Changing a Minibinder Against a DUF4440 Domain-Containing Protein, One Variant at a Time

The target was a DUF4440 domain-containing protein from Gammaproteobacteria.

Target sequence: MSTENQIIELEKSLLTFDVRHSEAELRKRIAPNFKEIGASGAYFGLENILERLPTEQTWSAIVQDFEFTQHSEEICQLVFRVFIKGSDTDEGTYSLRSSLWQMFDGEWKVIFHQGTKVEPFKLAP

Starting binder, 69 residues: SDSLYEGPKPSAAVAIEYQRRAIERDGREGYAQALRIVRRALRNPRQIGFTDDDVRELERFREELERQQ

A model of the two together, with the target as the first chain:
Amino acid sequence: MSTENQIIELEKSLLTFDVRHSEAELRKRIAPNFKEIGASGAYFGLENILERLPTEQTWSAIVQDFEFTQHSEEICQLVFRVFIKGSDTDEGTYSLRSSLWQMFDGEWKVIFHQGTKVEPFKLAP
Amino acid sequence: SDSLYEGPKPSAAVAIEYQRRAIERDGREGYAQALRIVRRALRNPRQIGFTDDDVRELERFREELERQQ
Repeated sequence: MSTENQIIELEKSLLTFDVRHSEAELRKRIAPNFKEIGASGAYFGLENILERLPTEQTWSAIVQDFEFTQHSEEICQLVFRVFIKGSDTDEGTYSLRSSLWQMFDGEWKVIFHQGTKVEPFKLAP
Repeated sequence: SDSLYEGPKPSAAVAIEYQRRAIERDGREGYAQALRIVRRALRNPRQIGFTDDDVRELERFREELERQQ
């Protein structure tokens, strides 16, 4: 499996119910020094994720249009589009996202994520 | 929230259902995780976004788990 496909699959796994509701699975994928800047401007790290995700309600997302960049043997970046429905709105939310992934002892972990709300885009089938 | 990894509004019912399945699947390790999760959620439940009803459900679940220790 290419590094690109491996990183895309790891990113997608963080949007699955089983991973998000498991502290152990989250710690496998998210670095201890992780930070996120949310589309609303919230700024938080791994402890906030462990506090919130295991108790979140269900929701659905479409992720699409991945752009992969390998900056070094140990640093990768994804940029991608997300549509999320079933949260605070019935109409859903469109965003662009970026993630930085770093290699730690043979395992890729996300170290940074940022989202920005955008105008609606065409959803993938 | 609009944060991808922060997650949307919480649900006590969903969390409890998941943790019961995790206990069934993983035994003692699932049980230990469930206690950590529910205790962590009850530290600042209003900040997380739980309703008063959610808090009562979580408190009952925590008490159930603590009785089985």

Every structure and every change in binding described here was computed by a model that judges predicted interfaces; nothing was measured.

1. The first variant carried G7→P, in the binder's N-terminal loop, and Y18→Q, in its first helix. G7 made only slight contact with the target's R20, R52, L53 and E56. Y18 lay against the target's F17 and H21, and its side chain hydrogen-bonded to the backbone of D18. Together, G7→P and Y18→Q seemed to diminish predicted affinity, so the starting design remained the current lead. The model gave no reliable placement for either new residue, so new contacts cannot be described. Glutamine does lack tyrosine's aromatic ring, which may have mattered beside F17.

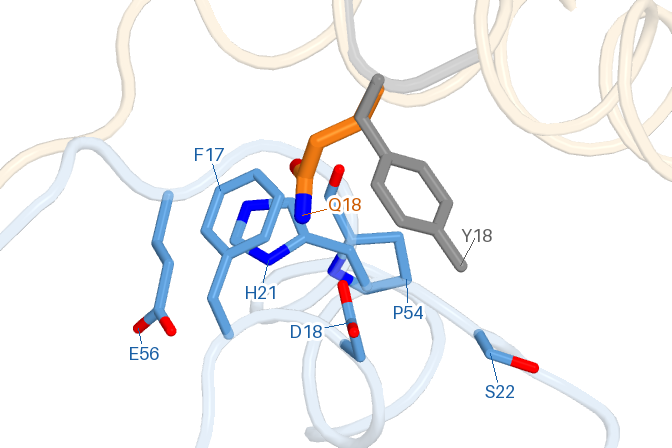
Close-up of Y18→Q laid onto the earlier design's pose, with the old side chain gray, the new one orange and target residues including F17, D18 and H21 blue. Only one of the repeated predictions is pictured each time, with dashes for its possible hydrogen bonds; the text goes by what most predictions agree on, which may be fewer bonds.

2. The next variant combined Y5→F and P8→R, both in the N-terminal loop, with N44→R, in a later loop. Y5 hydrogen-bonded to the target's E11, sat among L14, F34, E36, I49, V110 and H113, and made a backbone hydrogen bond to E36. P8 rested on E56 and W59; N44 had no steady contact. Predicted effect on affinity of Y5→F, P8→R and N44→R: strongly beneficial, and the variant became the current lead. F5 lost the bond to E11 but kept most of its neighbors and the backbone bond, and gained F44. R8 added a backbone hydrogen bond to E56, while R44 still touched nothing steadily. A less polar ring may have suited the largely nonpolar surroundings of position 5, though the three changes were not separated.

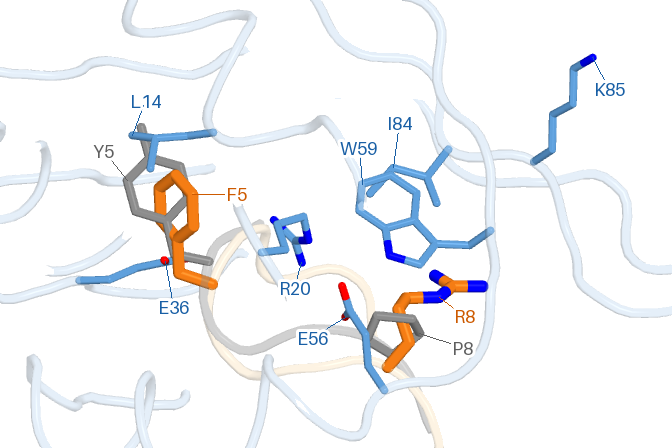
Close-up of Y5→F and P8→R, with target residues including L14, E36, E56 and W59.

3. Next came S3→H and L4→R, neighbors in the N-terminal loop. The S3 side chain hydrogen-bonded to the target's S40 and to the backbone of A39, and touched G38 and F44. L4 was in contact with L15, F80, R97 and H113, and its backbone bonded to R20 and E36. In the S3→H, L4→R variant, predicted recognition of the target was poorer than in the current lead, which was kept. The whole binding pose shifted: H3 now bonded to V63 and P125, while R4 lay against I62 and bonded to the backbone of A124. D2 lost its salt bridge with K117. One likely reason is that a charged arginine fitted poorly where leucine had met L15 and F80.

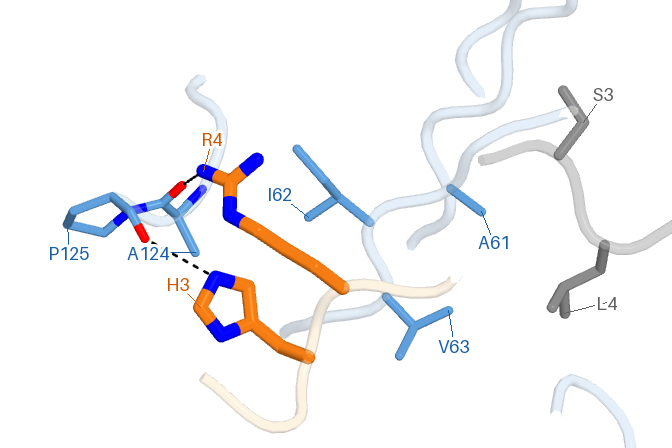
Close-up of S3→H and L4→R, the old binder laid onto the new pose, with target residues including I62, V63, A124 and P125.

4. This variant joined S3→Y in the N-terminal loop, Y18→F in the first helix and V55→E in the third helix. S3 had the same contacts as before, with G38, A39, S40 and F44; Y18 lay against the target's F17 and H21; V55 had no steady contact. In the S3→Y, Y18→F, V55→E variant, the predicted interaction with the target was weakened, and the current lead stayed in place. Y3 made only slight contact with E36, G38, A39, S40 and R97, and serine's hydrogen bonds were gone. F18 kept F17 and H21 and reached D18, while E55 touched nothing steadily. Tyrosine's bulk may have been too much for the spot serine had filled, but the changes came as a set.

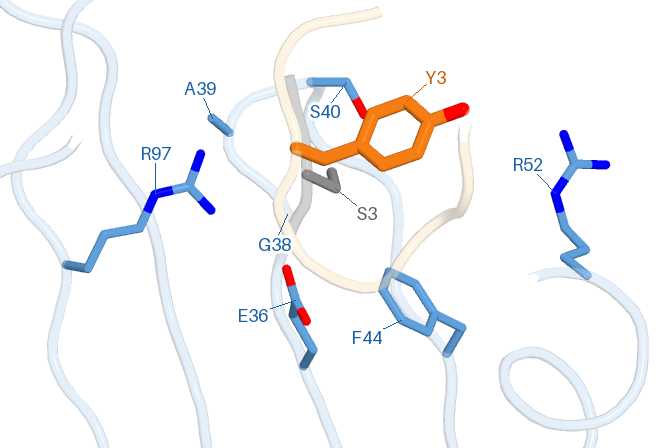
Close-up of S3→Y, with target residues including G38, A39, S40 and F44.

5. Here F5→W in the N-terminal loop was joined by A15→S in the first helix and I37→E in the second. F5 sat among the target's L14, F34, E36, F44, I49 and H113, with a backbone hydrogen bond to E36. A15 touched T55, and I37 touched P54. The affinity conferred by F5→W, A15→S and I37→E was predicted to trail far behind that of the current lead, which was retained. None of the three new residues could be placed reliably. Tryptophan's larger ring system may have overfilled the site around position 5, but the result cannot be pinned on one change.

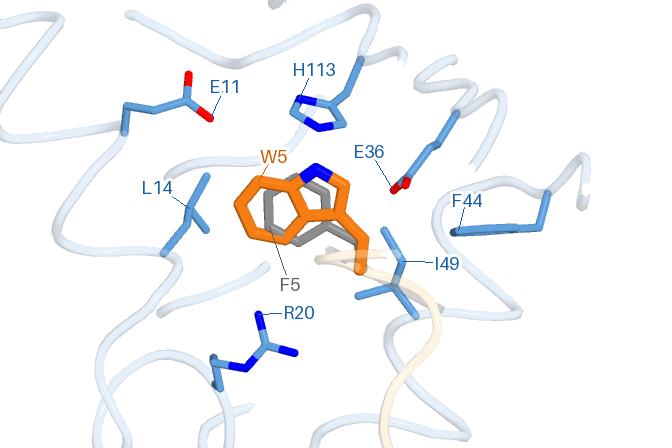
Close-up of F5→W, with target residues including L14, E36, F44, I49 and H113.

6. A single change followed: V14→F, in the first helix. V14 made only light contact with the target's H21, E56 and T58. My guess, from the model's prediction, is that V14→F weakens binding; the current lead was unchanged. F14 lay against Q57 and T58, a firmer contact than valine had made, so the contacts do not explain the loss. A large aromatic side chain beside these polar residues may simply have been a poor match.

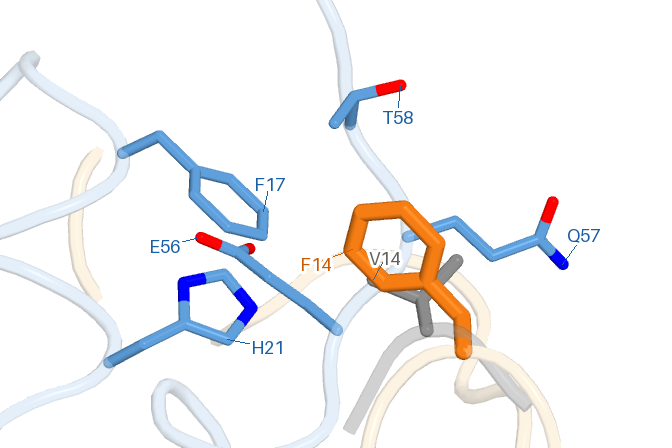
Close-up of V14→F, with target residues including H21, E56, Q57 and T58.

7. This variant combined R8→P in the N-terminal loop, Y18→F in the first helix and I48→L in the loop before the third helix. R8 touched the target's E56 and W59 and made a backbone hydrogen bond to E56. Y18 lay against F17 and H21, and I48 against E51. R8→P, Y18→F and I48→L together seemed to diminish predicted affinity, and the current lead was not replaced. P8 kept E56 and W59 but lost the backbone bond; F18 added D18, and L48 added R52. Elsewhere, D2 lost T93 and E6 lost a hydrogen bond to S40. Those scattered losses are a plausible reason, though no single change can be blamed.

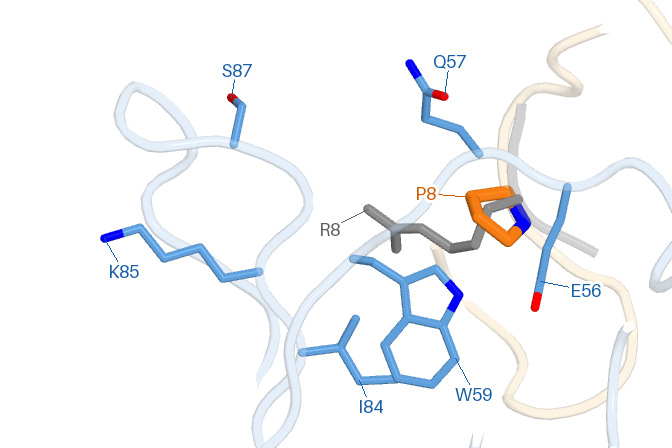
Close-up of R8→P, with target residues including E56, W59 and I84.

8. I48→L was tried again, this time with E66→R in the third helix. I48 lay against the target's E51, and E66 had no steady contact. Predicted effect on affinity of I48→L with E66→R: beneficial, so this variant became the current lead. L48 touched both E51 and R52, while R66 still had no steady contact. E6 lost a backbone hydrogen bond to R52. The wider nonpolar contact of leucine may have helped, but E66→R was never separated from it.

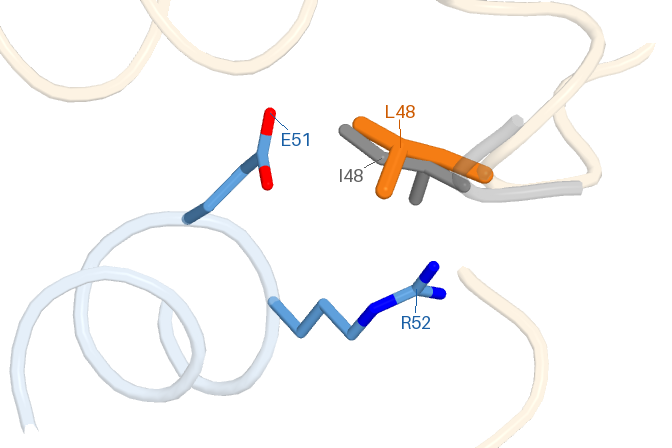
Close-up of I48→L, with target residues E51 and R52.

9. The next variant had one change, Q19→E, in the first helix. The Q19 side chain hydrogen-bonded to the backbone of the target's H21. In the Q19→E variant, predicted recognition of the target was far poorer than in the current lead, which was kept. The model found no reliable placement for E19. The change replaced a neutral amide with a negatively charged acid of similar size, so charge, rather than bulk, is the likelier cause.

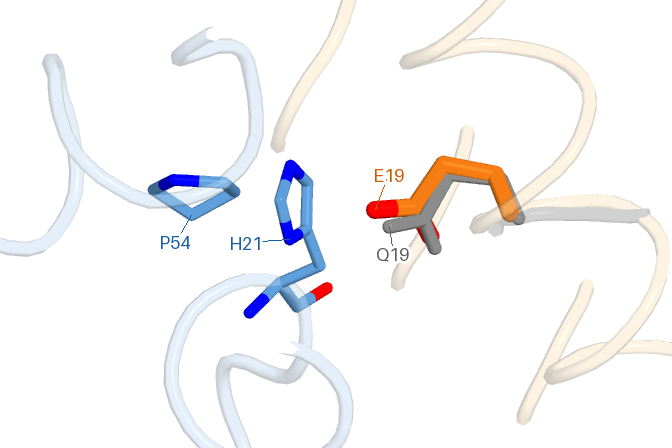
Close-up of Q19→E laid onto the earlier design's pose, with target residues H21 and P54.

10. Another single change was Y18→R, in the first helix. In the current lead, Y18 lay against the target's F17, D18 and H21. In the Y18→R variant, the predicted interaction with the target was weakened, and the current lead stood. R18 still touched F17 and H21, and it formed a salt bridge with D18 and a hydrogen bond to H21. On paper those contacts look good, so they do not explain the loss; the missing aromatic ring is one possible reason.

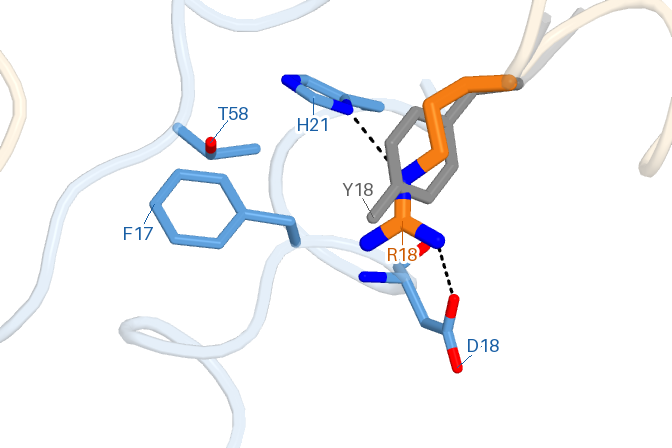
Close-up of Y18→R, with target residues F17, D18, H21 and T58.

11. This variant paired R8→F in the N-terminal loop with Y18→Q in the first helix. R8 touched the target's E56, W59 and I84 and kept its backbone hydrogen bond to E56; Y18 touched F17, D18 and H21. The affinity conferred by R8→F and Y18→Q was predicted to trail far behind that of the current lead, which was retained. F8 held all of arginine's contacts and added G86. Q18 kept F17 and H21 but lost D18, and L4 lost F80 and R97. The loss of the ring at position 18 may have contributed, but the pair was not separated.

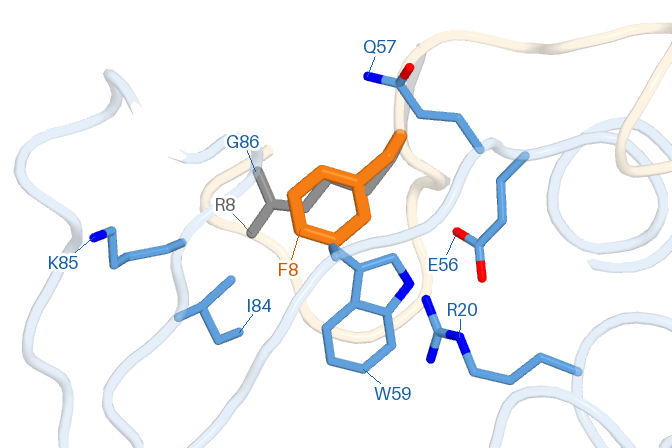
Close-up of R8→F, with target residues including E56, W59, I84 and G86.

12. R8→L in the N-terminal loop was combined with L48→N in the loop before the third helix. R8 had the same contacts as in the previous comparison, and L48 lay against the target's E51 and R52. My guess, following the prediction, is that R8→L with L48→N leaves binding about unchanged; the current lead was kept. L8 held E56 and W59 but lost I84 and the backbone bond to E56. N48 hydrogen-bonded to E51 but lost R52, while the backbones of E6, G7 and Q47 gained bonds to R52. Gains and losses may have balanced.

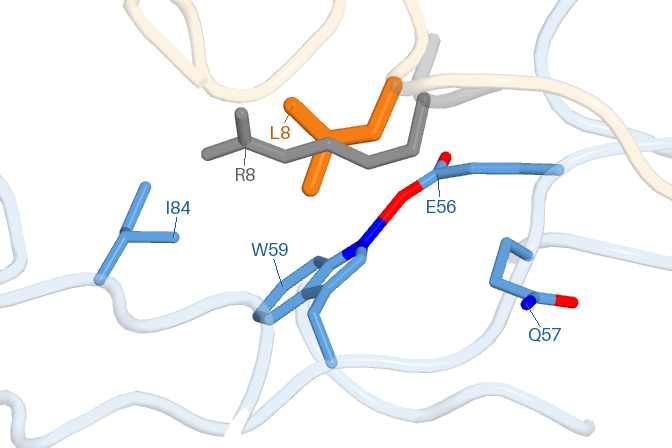
Close-up of R8→L, with target residues E56, Q57, W59 and I84.

13. Three changes came together: F5→L and R8→P in the N-terminal loop, and I37→S in the second helix. F5 sat among the target's L14, F34, E36, F44, I49 and H113; R8 touched E56, W59 and I84; I37 touched P54. F5→L, R8→P and I37→S seemed to diminish predicted affinity greatly, and the current lead was unchanged. L5 kept only a backbone hydrogen bond, now to R20. P8 touched Q57 and W59, and S37 hardly met P54. Leucine lacks phenylalanine's ring, and the emptied site around position 5 is a likely part of the reason.

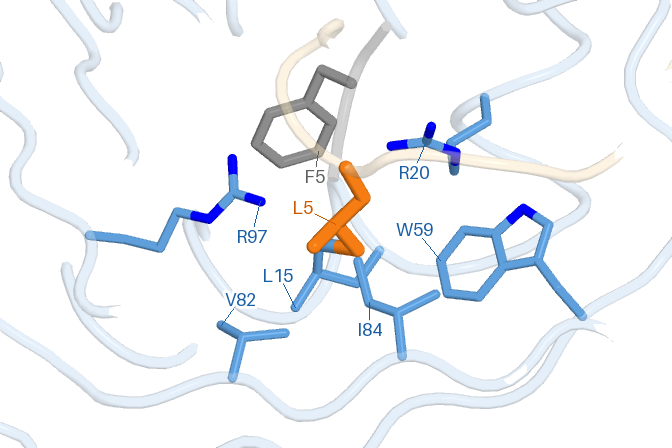
Close-up of F5→L, the old binder laid onto the new pose, with target residues including L15, R20, V82 and R97.

14. K9→V and P10→A, adjacent in the N-terminal loop, were tried together. K9 made a backbone-to-backbone hydrogen bond with the target's Q57, and P10 lay against T55. Predicted effect on affinity of K9→V and P10→A: strongly detrimental, so the current lead remained. Neither new residue was placed reliably, so the contacts offer no explanation. Alanine is smaller than proline and would offer less surface to T55, but the two changes were not separated.

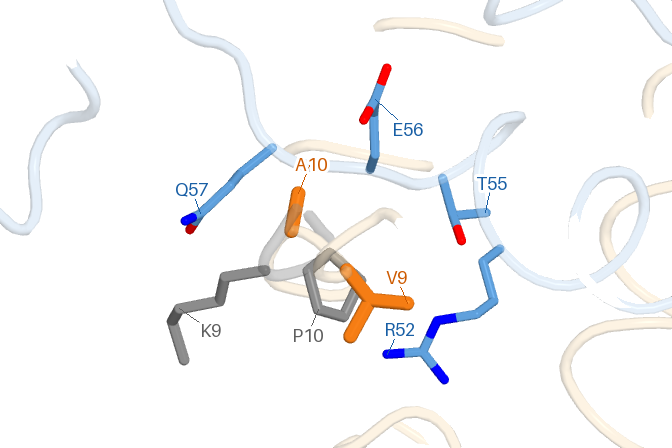
Close-up of K9→V and P10→A, with target residues R52, T55, E56 and Q57.

15. The next variant had only S11→N, at the end of the N-terminal loop. S11 made a backbone-to-backbone hydrogen bond with the target's T55 and touched Q57. In the S11→N variant, predicted recognition of the target was improved over the current lead, and it took over that role. N11 made the same contacts as serine, so they do not explain the gain. Elsewhere, the binder's R21 formed a salt bridge with D18, and R40 bonded to the backbone of L50 and was no longer close to the like-charged R27. Those shifts may be part of the reason.

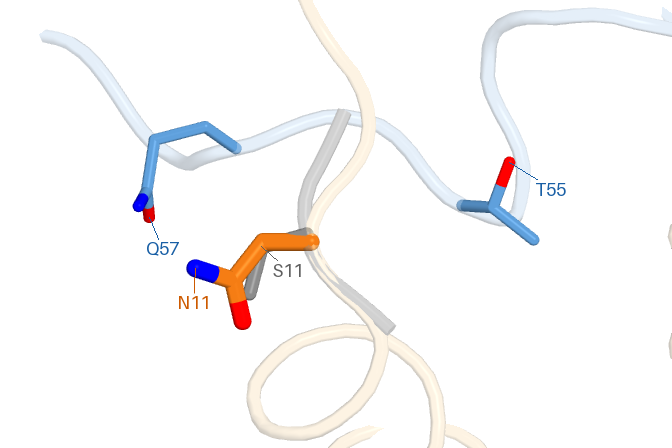
Close-up of S11→N, with target residues T55 and Q57.

16. This variant had one change, F5→V, in the N-terminal loop. F5 touched the target's L14, E36, F44, I49 and H113 and made its backbone hydrogen bond to E36. In the F5→V variant, the predicted interaction with the target was greatly weakened, and the current lead was kept. V5 touched only I49 and L53, and the backbone bond was gone. Valine is smaller and has no ring, so it probably could not fill the site.

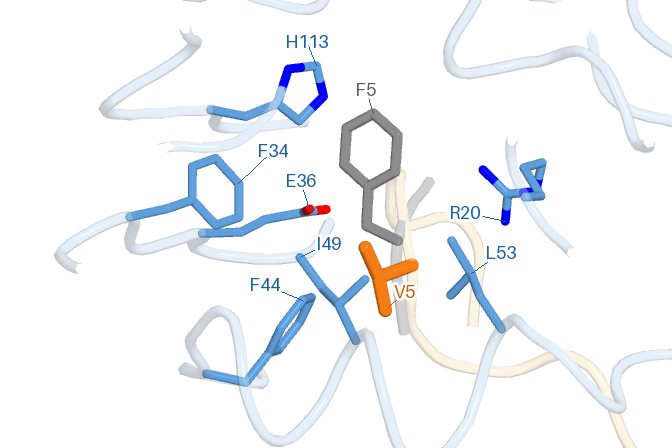
Close-up of F5→V, with target residues including E36, F44, I49, L53 and H113.

The best design overall was therefore the S11→N variant, predicted to bind far better than the start. It carried Y5→F, P8→R, S11→N, N44→R, I48→L and E66→R.

Final binder sequence: SDSLFEGRKPNAAVAIEYQRRAIERDGREGYAQALRIVRRALRRPRQLGFTDDDVRELERFREELRRQQ

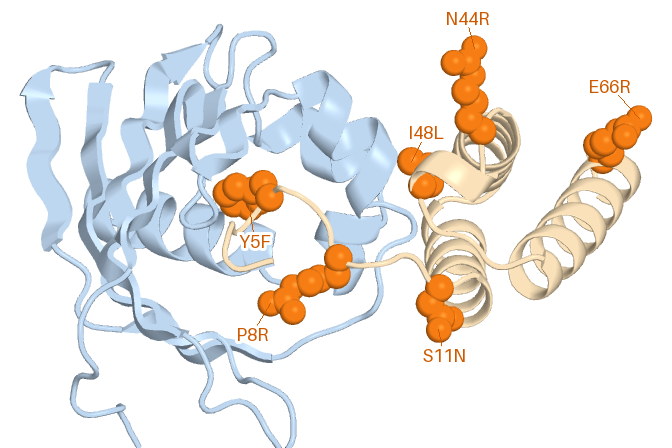
The whole final complex, with the target pale blue, the binder pale orange and the side chains that differ from the start shown as orange spheres.

What does this target want from a binder? The predictions favor an N-terminal loop that carries much of the interface, with phenylalanine at position 5 among the target's L14, F44, I49 and H113. Valine there failed badly on its own; leucine and tryptophan failed in company. Beside it, they favor small, polar S3 near A39 and S40, and nonpolar L4 near L15, though changes at both always came in groups. K9 and P10 are best left alone. Asparagine at position 11 was favored on its own.

On the first helix, the predictions favor tyrosine at 18, neutral glutamine at 19 and modest valine at 14. Arginine, glutamic acid and phenylalanine, respectively, each lost there as single changes. Position 8 is less settled: arginine arrived in a winning group, yet leucine, paired with L48→N, came out even. Leucine at 48 is favored only tentatively, for the same kind of reason. In the final model, D2 pairs with the target's K117, and R36 and R40 pair with its E23; these opposite charges look worth keeping, though none was tested directly.